# Mutating a nanobody against an AbiEi antitoxin

The target was a bacterial transcriptional regulator, the AbiEi antitoxin of a type IV toxin–antitoxin system. The site facing the binder, a 122-residue nanobody, combined several loops with neighbouring strands and helices.

Target sequence: MSHLAENIMSVAQALPEGGMLSPKEFLHLGSRAEINKTLSRLAQEGKLLRVSHGAYVRPHQGRFGVRPPSTESVLQGIEASCGETVVAHGAAEANALGLTTQVPIQEVFLTSGASRTLHFGSRCVALKHGSRWQLLLGKRPAGQVIRALAWLGPEAASAALKELHSRLPEAEWEAVCGARAALPSWMAKVVSEAMAHD

Starting nanobody: EVQLVESGGGLVQPGGSLRLSCAASGFTFSRYYMSWVRQAPGKGLEWIGEINPGGKTEYNPSLKSLVTISRDNSKNTLYLQMNSLRAEDTATYYCTAEPPLILFLQGAKDYWGQGTTVTVSS

All structures and binding outcomes here were computed, and none was measured experimentally. Residues are numbered sequentially along each chain, without an antibody numbering scheme.

In the starting model, the nanobody's CDR2 lay against target Gly121, Ser122 and Arg123. CDR1 and CDR3 met around target Glu107, and CDR3 also reached the helices, while the framework covered the target loop from Phe64 to Pro68. Each trial put one mutation into the baseline, meaning the best design up to that point.

## Trial 1: E50Q

Swapping in E50Q left the nanobody a far weaker predicted binder, and the starting design remained the baseline. Glu50, in CDR2, had formed a salt bridge with target Arg123 and hydrogen-bonded to both the backbone and side chain of target Ser122. The variant could not be placed confidently on the target. Since glutamine keeps nearly the same shape, the lost charge was the likeliest cause.

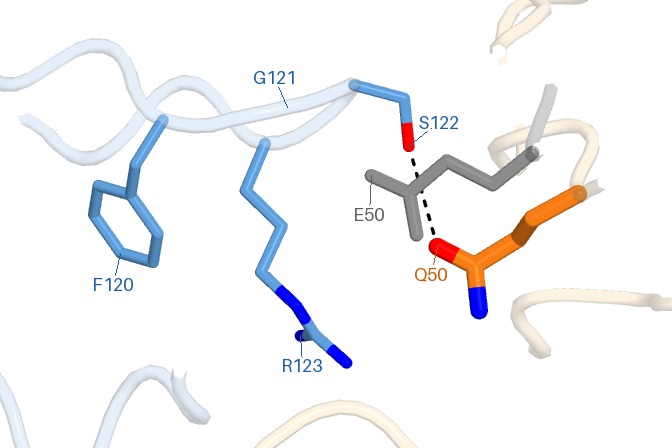
E50Q beside target Phe120, Gly121, Ser122 and Arg123, with the old side chain in gray, the new one in orange and target residues in blue. Here and below, any dashes link polar atoms that lie close in one sampled model; the discussion ignores those that don't recur across predictions.

## Trial 2: L103I

The predicted effect of L103I on binding was neutral, and it was not kept. This CDR3 leucine only grazed target Val103, as did the isoleucine. With so little contact, the position of the side chain's branch probably mattered little.

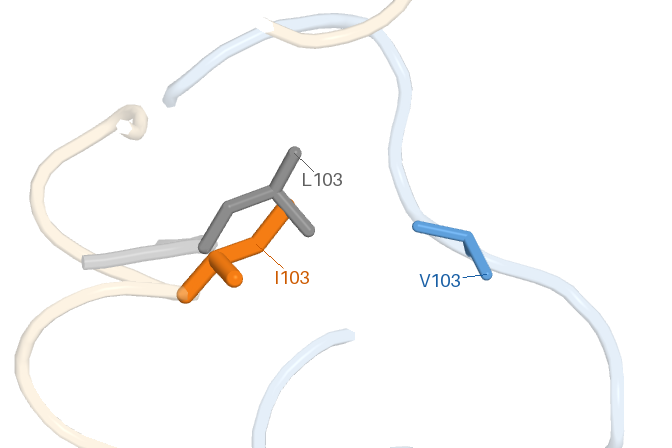
L103I beside target Val103.

## Trial 3: E58Q

With E58Q in the nanobody, predicted affinity held, and the baseline stayed as it was. Glutamate and glutamine at this CDR2 position both rested against target Gly121 and Ser122. Unlike binder Glu50, Glu58 had no salt bridge to the target, which may explain why its charge was dispensable.

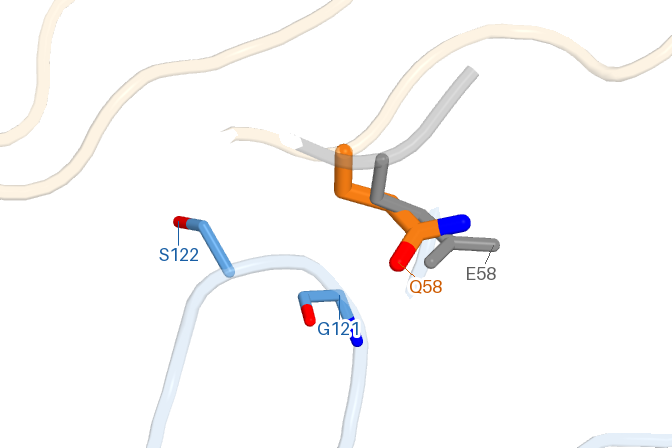
E58Q with target Gly121 and Ser122.

## Trial 4: Y33W

Introducing Y33W gave a weaker predicted binder, so the tyrosine stayed. From CDR1, Tyr33 had hydrogen-bonded to target Glu107 and leaned against target Arg123. Tryptophan lacks the hydroxyl and has a larger ring system. Either difference could have been responsible, but the variant's placement was too uncertain to tell.

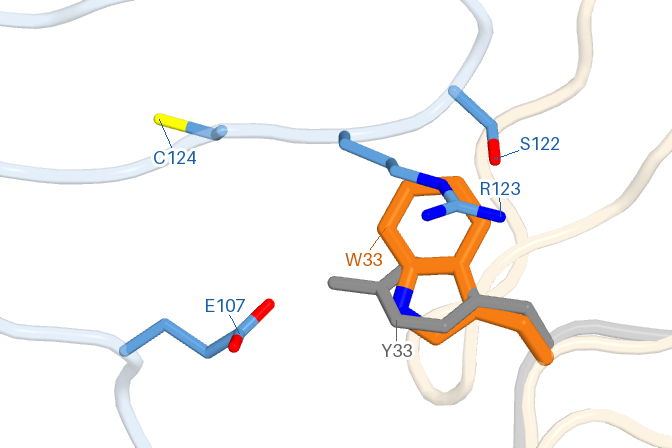
Y33W laid onto the earlier design's pose, with target Glu107, Ser122, Arg123 and Cys124.

## Trial 5: N52Q

The computed effect of N52Q on binding was strongly detrimental, and it was discarded. Asn52, in CDR2, had sat against target Ser122 and hydrogen-bonded to its backbone. No reliable arrangement emerged with glutamine. A backbone partner has little freedom to adjust, so an extra methylene may have carried the amide past the position the bond required.

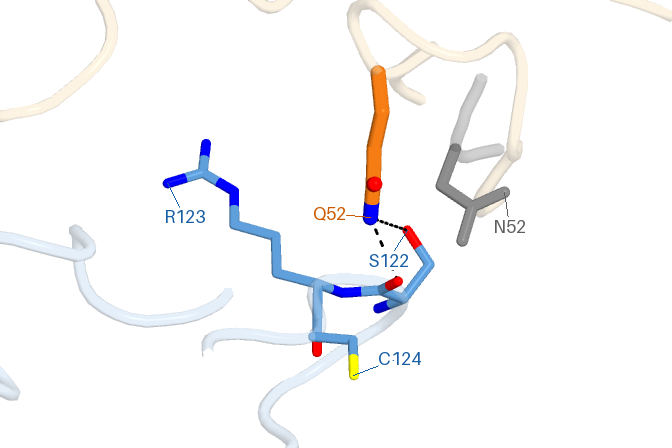
N52Q with target Ser122, Arg123 and Cys124.

## Trial 6: E50H

When E50H went in, predicted affinity fell sharply, and Glu50 was retained. The variant gave no trustworthy complex. Histidine can form hydrogen bonds, but it is normally neutral or positive, so it presumably could not replace a carboxylate that engaged target Ser122 and Arg123 together.

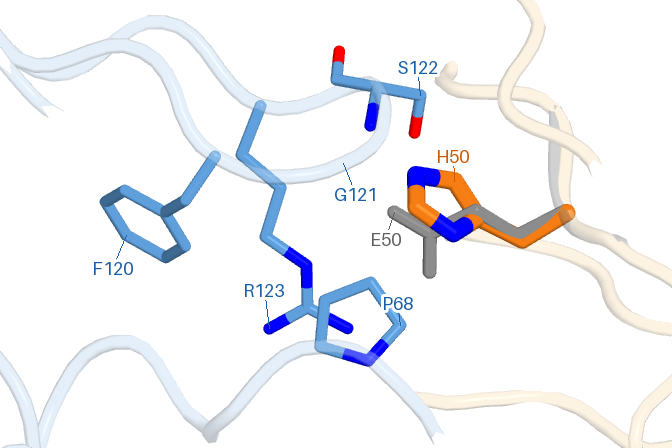
E50H superimposed on the earlier design's pose, with target Pro68 and Phe120 through Arg123.

## Trial 7: E50Y

Substituting E50Y made the nanobody a much weaker binder in the prediction, leaving the baseline unchanged. Again the variant had no dependable position on the target. An amide, an imidazole and a phenol had now all failed here, and their shared lack of negative charge pointed to the salt bridge with target Arg123.

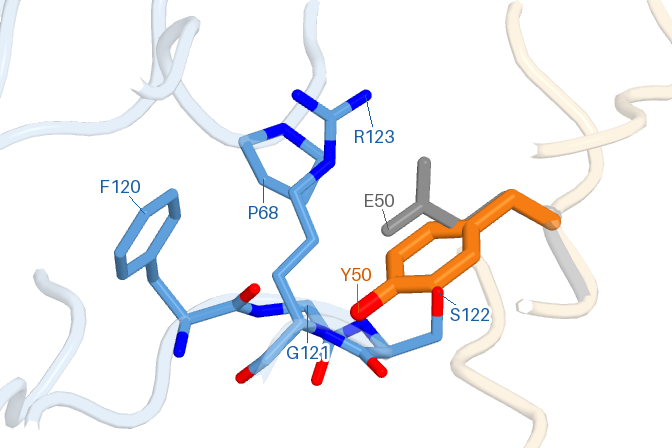
E50Y laid onto the earlier design's pose, with target Pro68 and Phe120 through Arg123.

## Trial 8: Q106A

The effect of Q106A on modelled binding was neutral, and it was not carried forward. Binder Gln106, in CDR3, had hydrogen-bonded to target Asn95 and touched target Ala96, both in a helix. Alanine kept only the Ala96 contact. The hydrogen bond apparently added little, as can happen when water serves both partners about equally well.

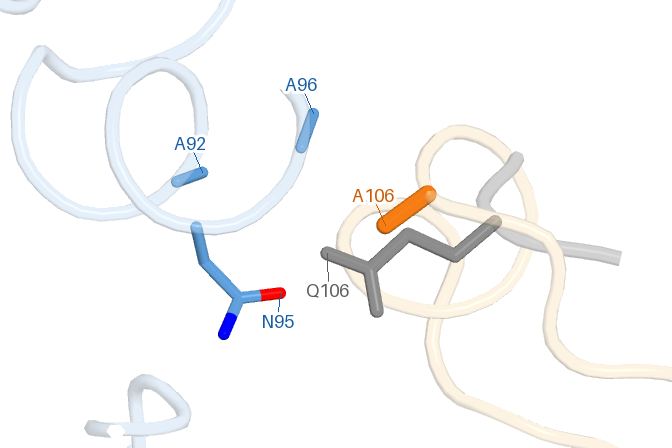
Q106A with target Ala92, Asn95 and Ala96.

## Trial 9: P100L

With P100L, predicted affinity rose, and this variant became the baseline. Pro100, in CDR3, had packed against target Glu107. Leucine kept that contact and also reached target Ile105, although binder Ile102 lost its contact with target Phe109. Bringing two aliphatic side chains together plausibly buried enough nonpolar surface to outweigh that loss. Removing proline's backbone constraint may also have let the loop settle differently.

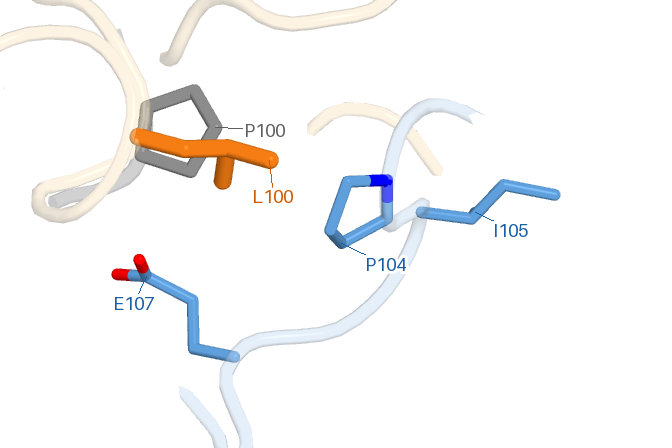
P100L with target Pro104, Ile105 and Glu107.

## Trial 10: N52Q

Swapping N52Q into the baseline that now carried P100L produced a far weaker predicted binder, so Asn52 stayed. Asparagine had still been bonded to the backbone of target Ser122, and the glutamine variant again could not be positioned with confidence. The change in CDR3 did not appear to relax the geometric demands on CDR2.

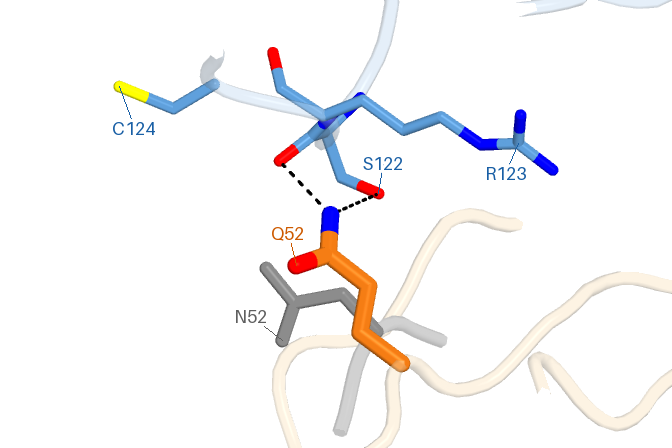
N52Q near target Ser122, Arg123 and Cys124.

## Trial 11: I102Y

The predicted effect of I102Y on binding was favorable, making P100L/I102Y the baseline. Ile102, in CDR3, had rested on target Ala92. Tyrosine preserved that contact, packed against target Pro104 and hydrogen-bonded to the proline's backbone. Aromatic rings sit well against proline, and a hydroxyl can donate to a backbone carbonyl, so both features may have helped.

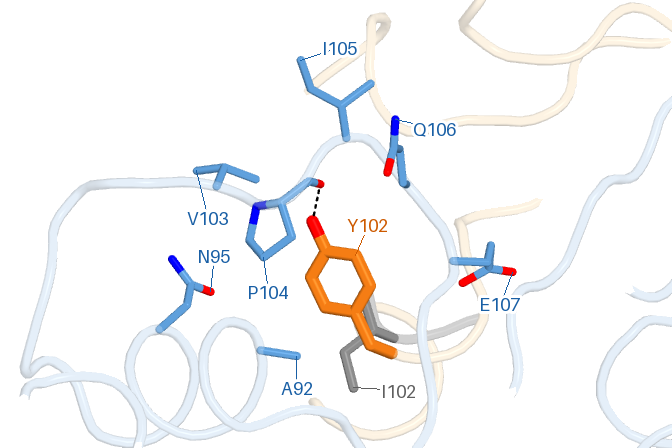
I102Y with target Ala92, Asn95 and Val103 through Glu107.

## Trial 12: E98A

When E98A was introduced, computed affinity dropped steeply, and the mutation was rejected. Glu98, in CDR3, had formed its own salt bridge with target Arg123, which alanine scarcely reached. Binder Glu50 also lost its hydrogen bond to the backbone of target Ser122. This suggested that the glutamates worked as a network around the arginine, so removing one disturbed the other.

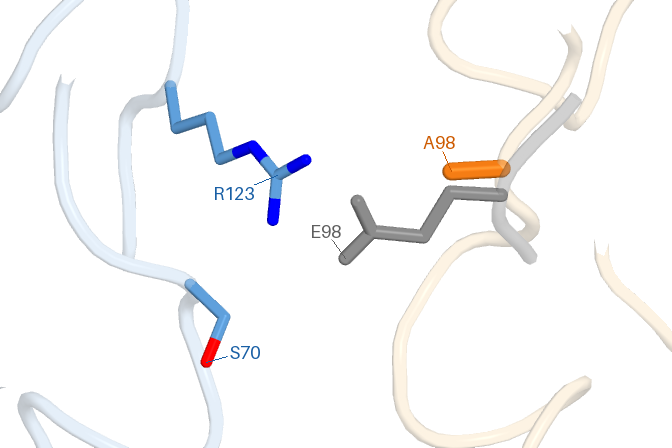
E98A with target Ser70 and Arg123.

## Trial 13: K56V

Putting in K56V left a weaker predicted binder, and Lys56 was kept. Both side chains at this CDR2 position lay against target Ser122, so the contacts did not explain the loss.

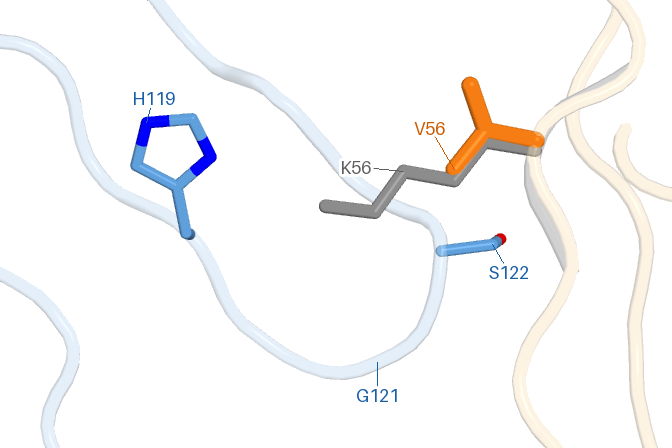
K56V with target His119, Gly121 and Ser122.

## Trial 14: E58Y

The modelled effect of E58Y on binding was strongly favorable, and the baseline became E58Y/P100L/I102Y. Tyrosine retained the glutamate's contacts with target Gly121 and Ser122 and extended to target Pro68, spanning two loops of the site. Pro68 also contacted binder Trp47, so the ring enlarged an existing nonpolar patch. Because removing the charge with E58Q had been neutral on an earlier baseline, the added packing was the more likely source of the gain.

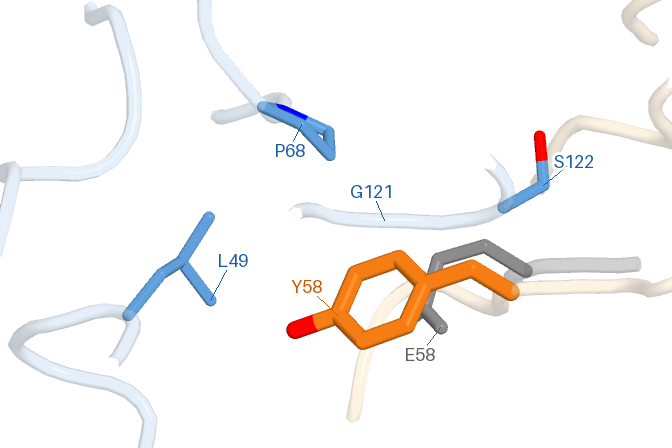
E58Y with target Leu49, Pro68, Gly121 and Ser122.

## Trial 15: L100S

With L100S in place, predicted affinity fell a long way, and leucine was retained. Serine still touched target Glu107 but no longer packed against target Ile105, and binder Tyr102 lost its hydrogen bond to the backbone of target Pro104. Proline and serine had both missed Ile105 and both fared worse than leucine. That supported a role for the hydrophobic contact, which may also have steadied the loop around Tyr102.

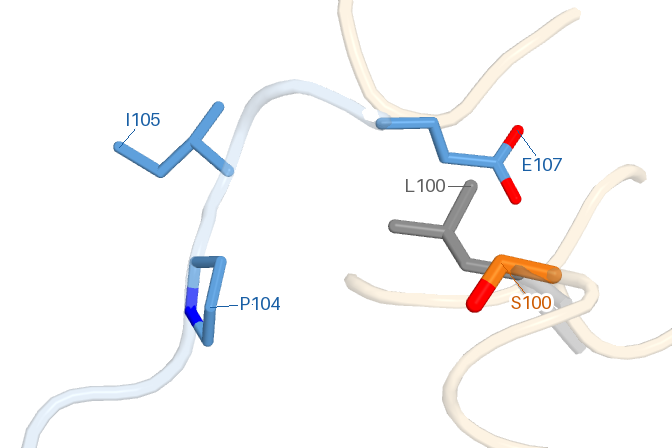
L100S with target Pro104, Ile105 and Glu107.

## Trial 16: F104R

Swapping in F104R left an about equally good predicted binder, and the baseline did not change. Binder Phe104, in CDR3, only brushed target Glu72, and the same was true of arginine. No salt bridge formed despite the opposite charges, suggesting that the position was too peripheral to exploit them.

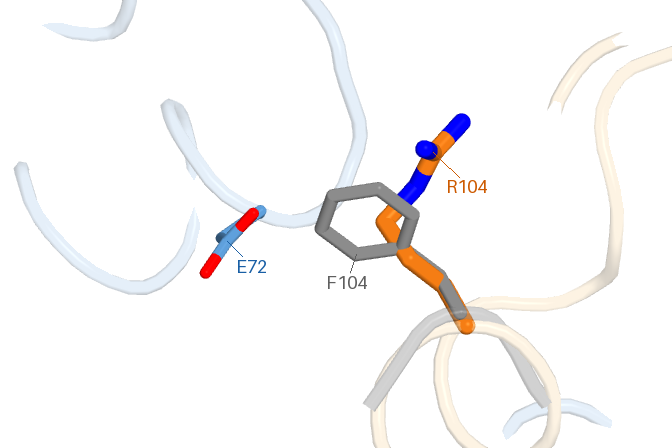
F104R beside target Glu72.

## Trial 17: Y58D

The effect of Y58D on predicted binding was detrimental, so Tyr58 stayed. Aspartate kept the contacts with target Gly121 and Ser122 but fell short of target Pro68. Binder Glu50 also lost its packing against Ser122 and its hydrogen bond to that residue's backbone. Of the side chains tried at position 58, only tyrosine reached Pro68, which probably accounted for its advantage.

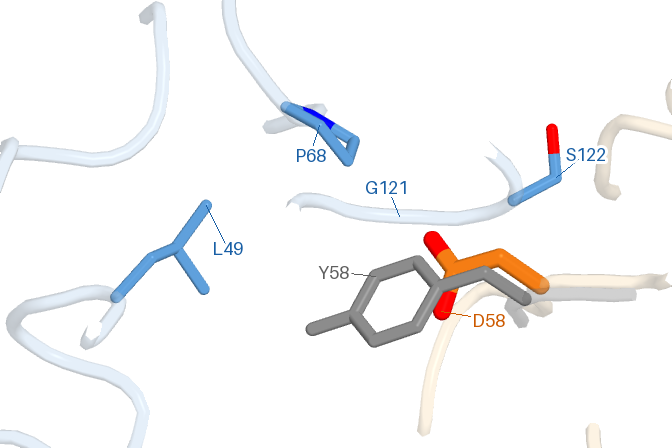
Y58D with target Leu49, Pro68, Gly121 and Ser122.

## The final design: E58Y/P100L/I102Y

The best design in the series carried E58Y/P100L/I102Y. It ranked far above the starting nanobody in predicted binding, and its interface was modelled with confidence.

Final sequence: EVQLVESGGGLVQPGGSLRLSCAASGFTFSRYYMSWVRQAPGKGLEWIGEINPGGKTYYNPSLKSLVTISRDNSKNTLYLQMNSLRAEDTATYYCTAEPLLYLFLQGAKDYWGQGTTVTVSS

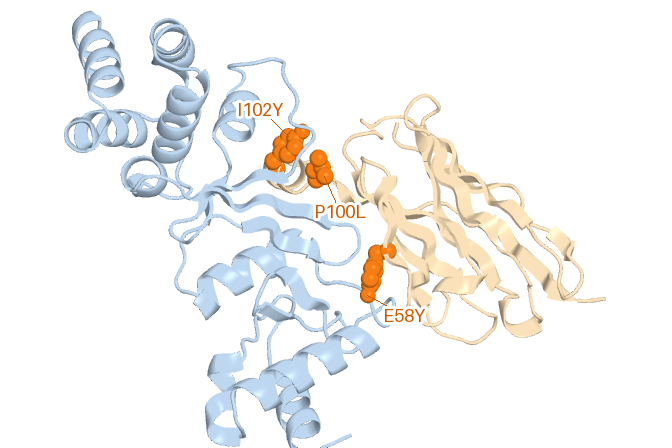
The whole final complex, with the target in pale blue, the binder in pale orange and the side chains changed by E58Y/P100L/I102Y as orange spheres.

## What this target wants from a binder

The predictions favored a precise polar arrangement around target Ser122 and Arg123. Binder Glu50 and Glu98 supplied negative charge for the arginine, while Asn52 offered a short amide to the serine's backbone. Nearby on the binder, Tyr33, which bonded to target Glu107, was preferred to tryptophan, and Lys56 was preferred to valine for reasons that remained unclear.

Around that core, the models favored side chains that reached nonpolar parts of the target's loops: binder Tyr58 against target Pro68, binder Leu100 against target Ile105, and binder Tyr102 against target Pro104, with a backbone hydrogen bond as well. Binder Arg31, Leu45, Trp47, Leu101 and Trp112 also lined the interface, but their importance was not tested. Binder positions 103, 104 and 106 each tolerated the one substitution tried, without gain.

On these predictions, a design should avoid neutralizing Glu50 or Glu98, lengthening Asn52, or placing short polar side chains at positions 58 and 100.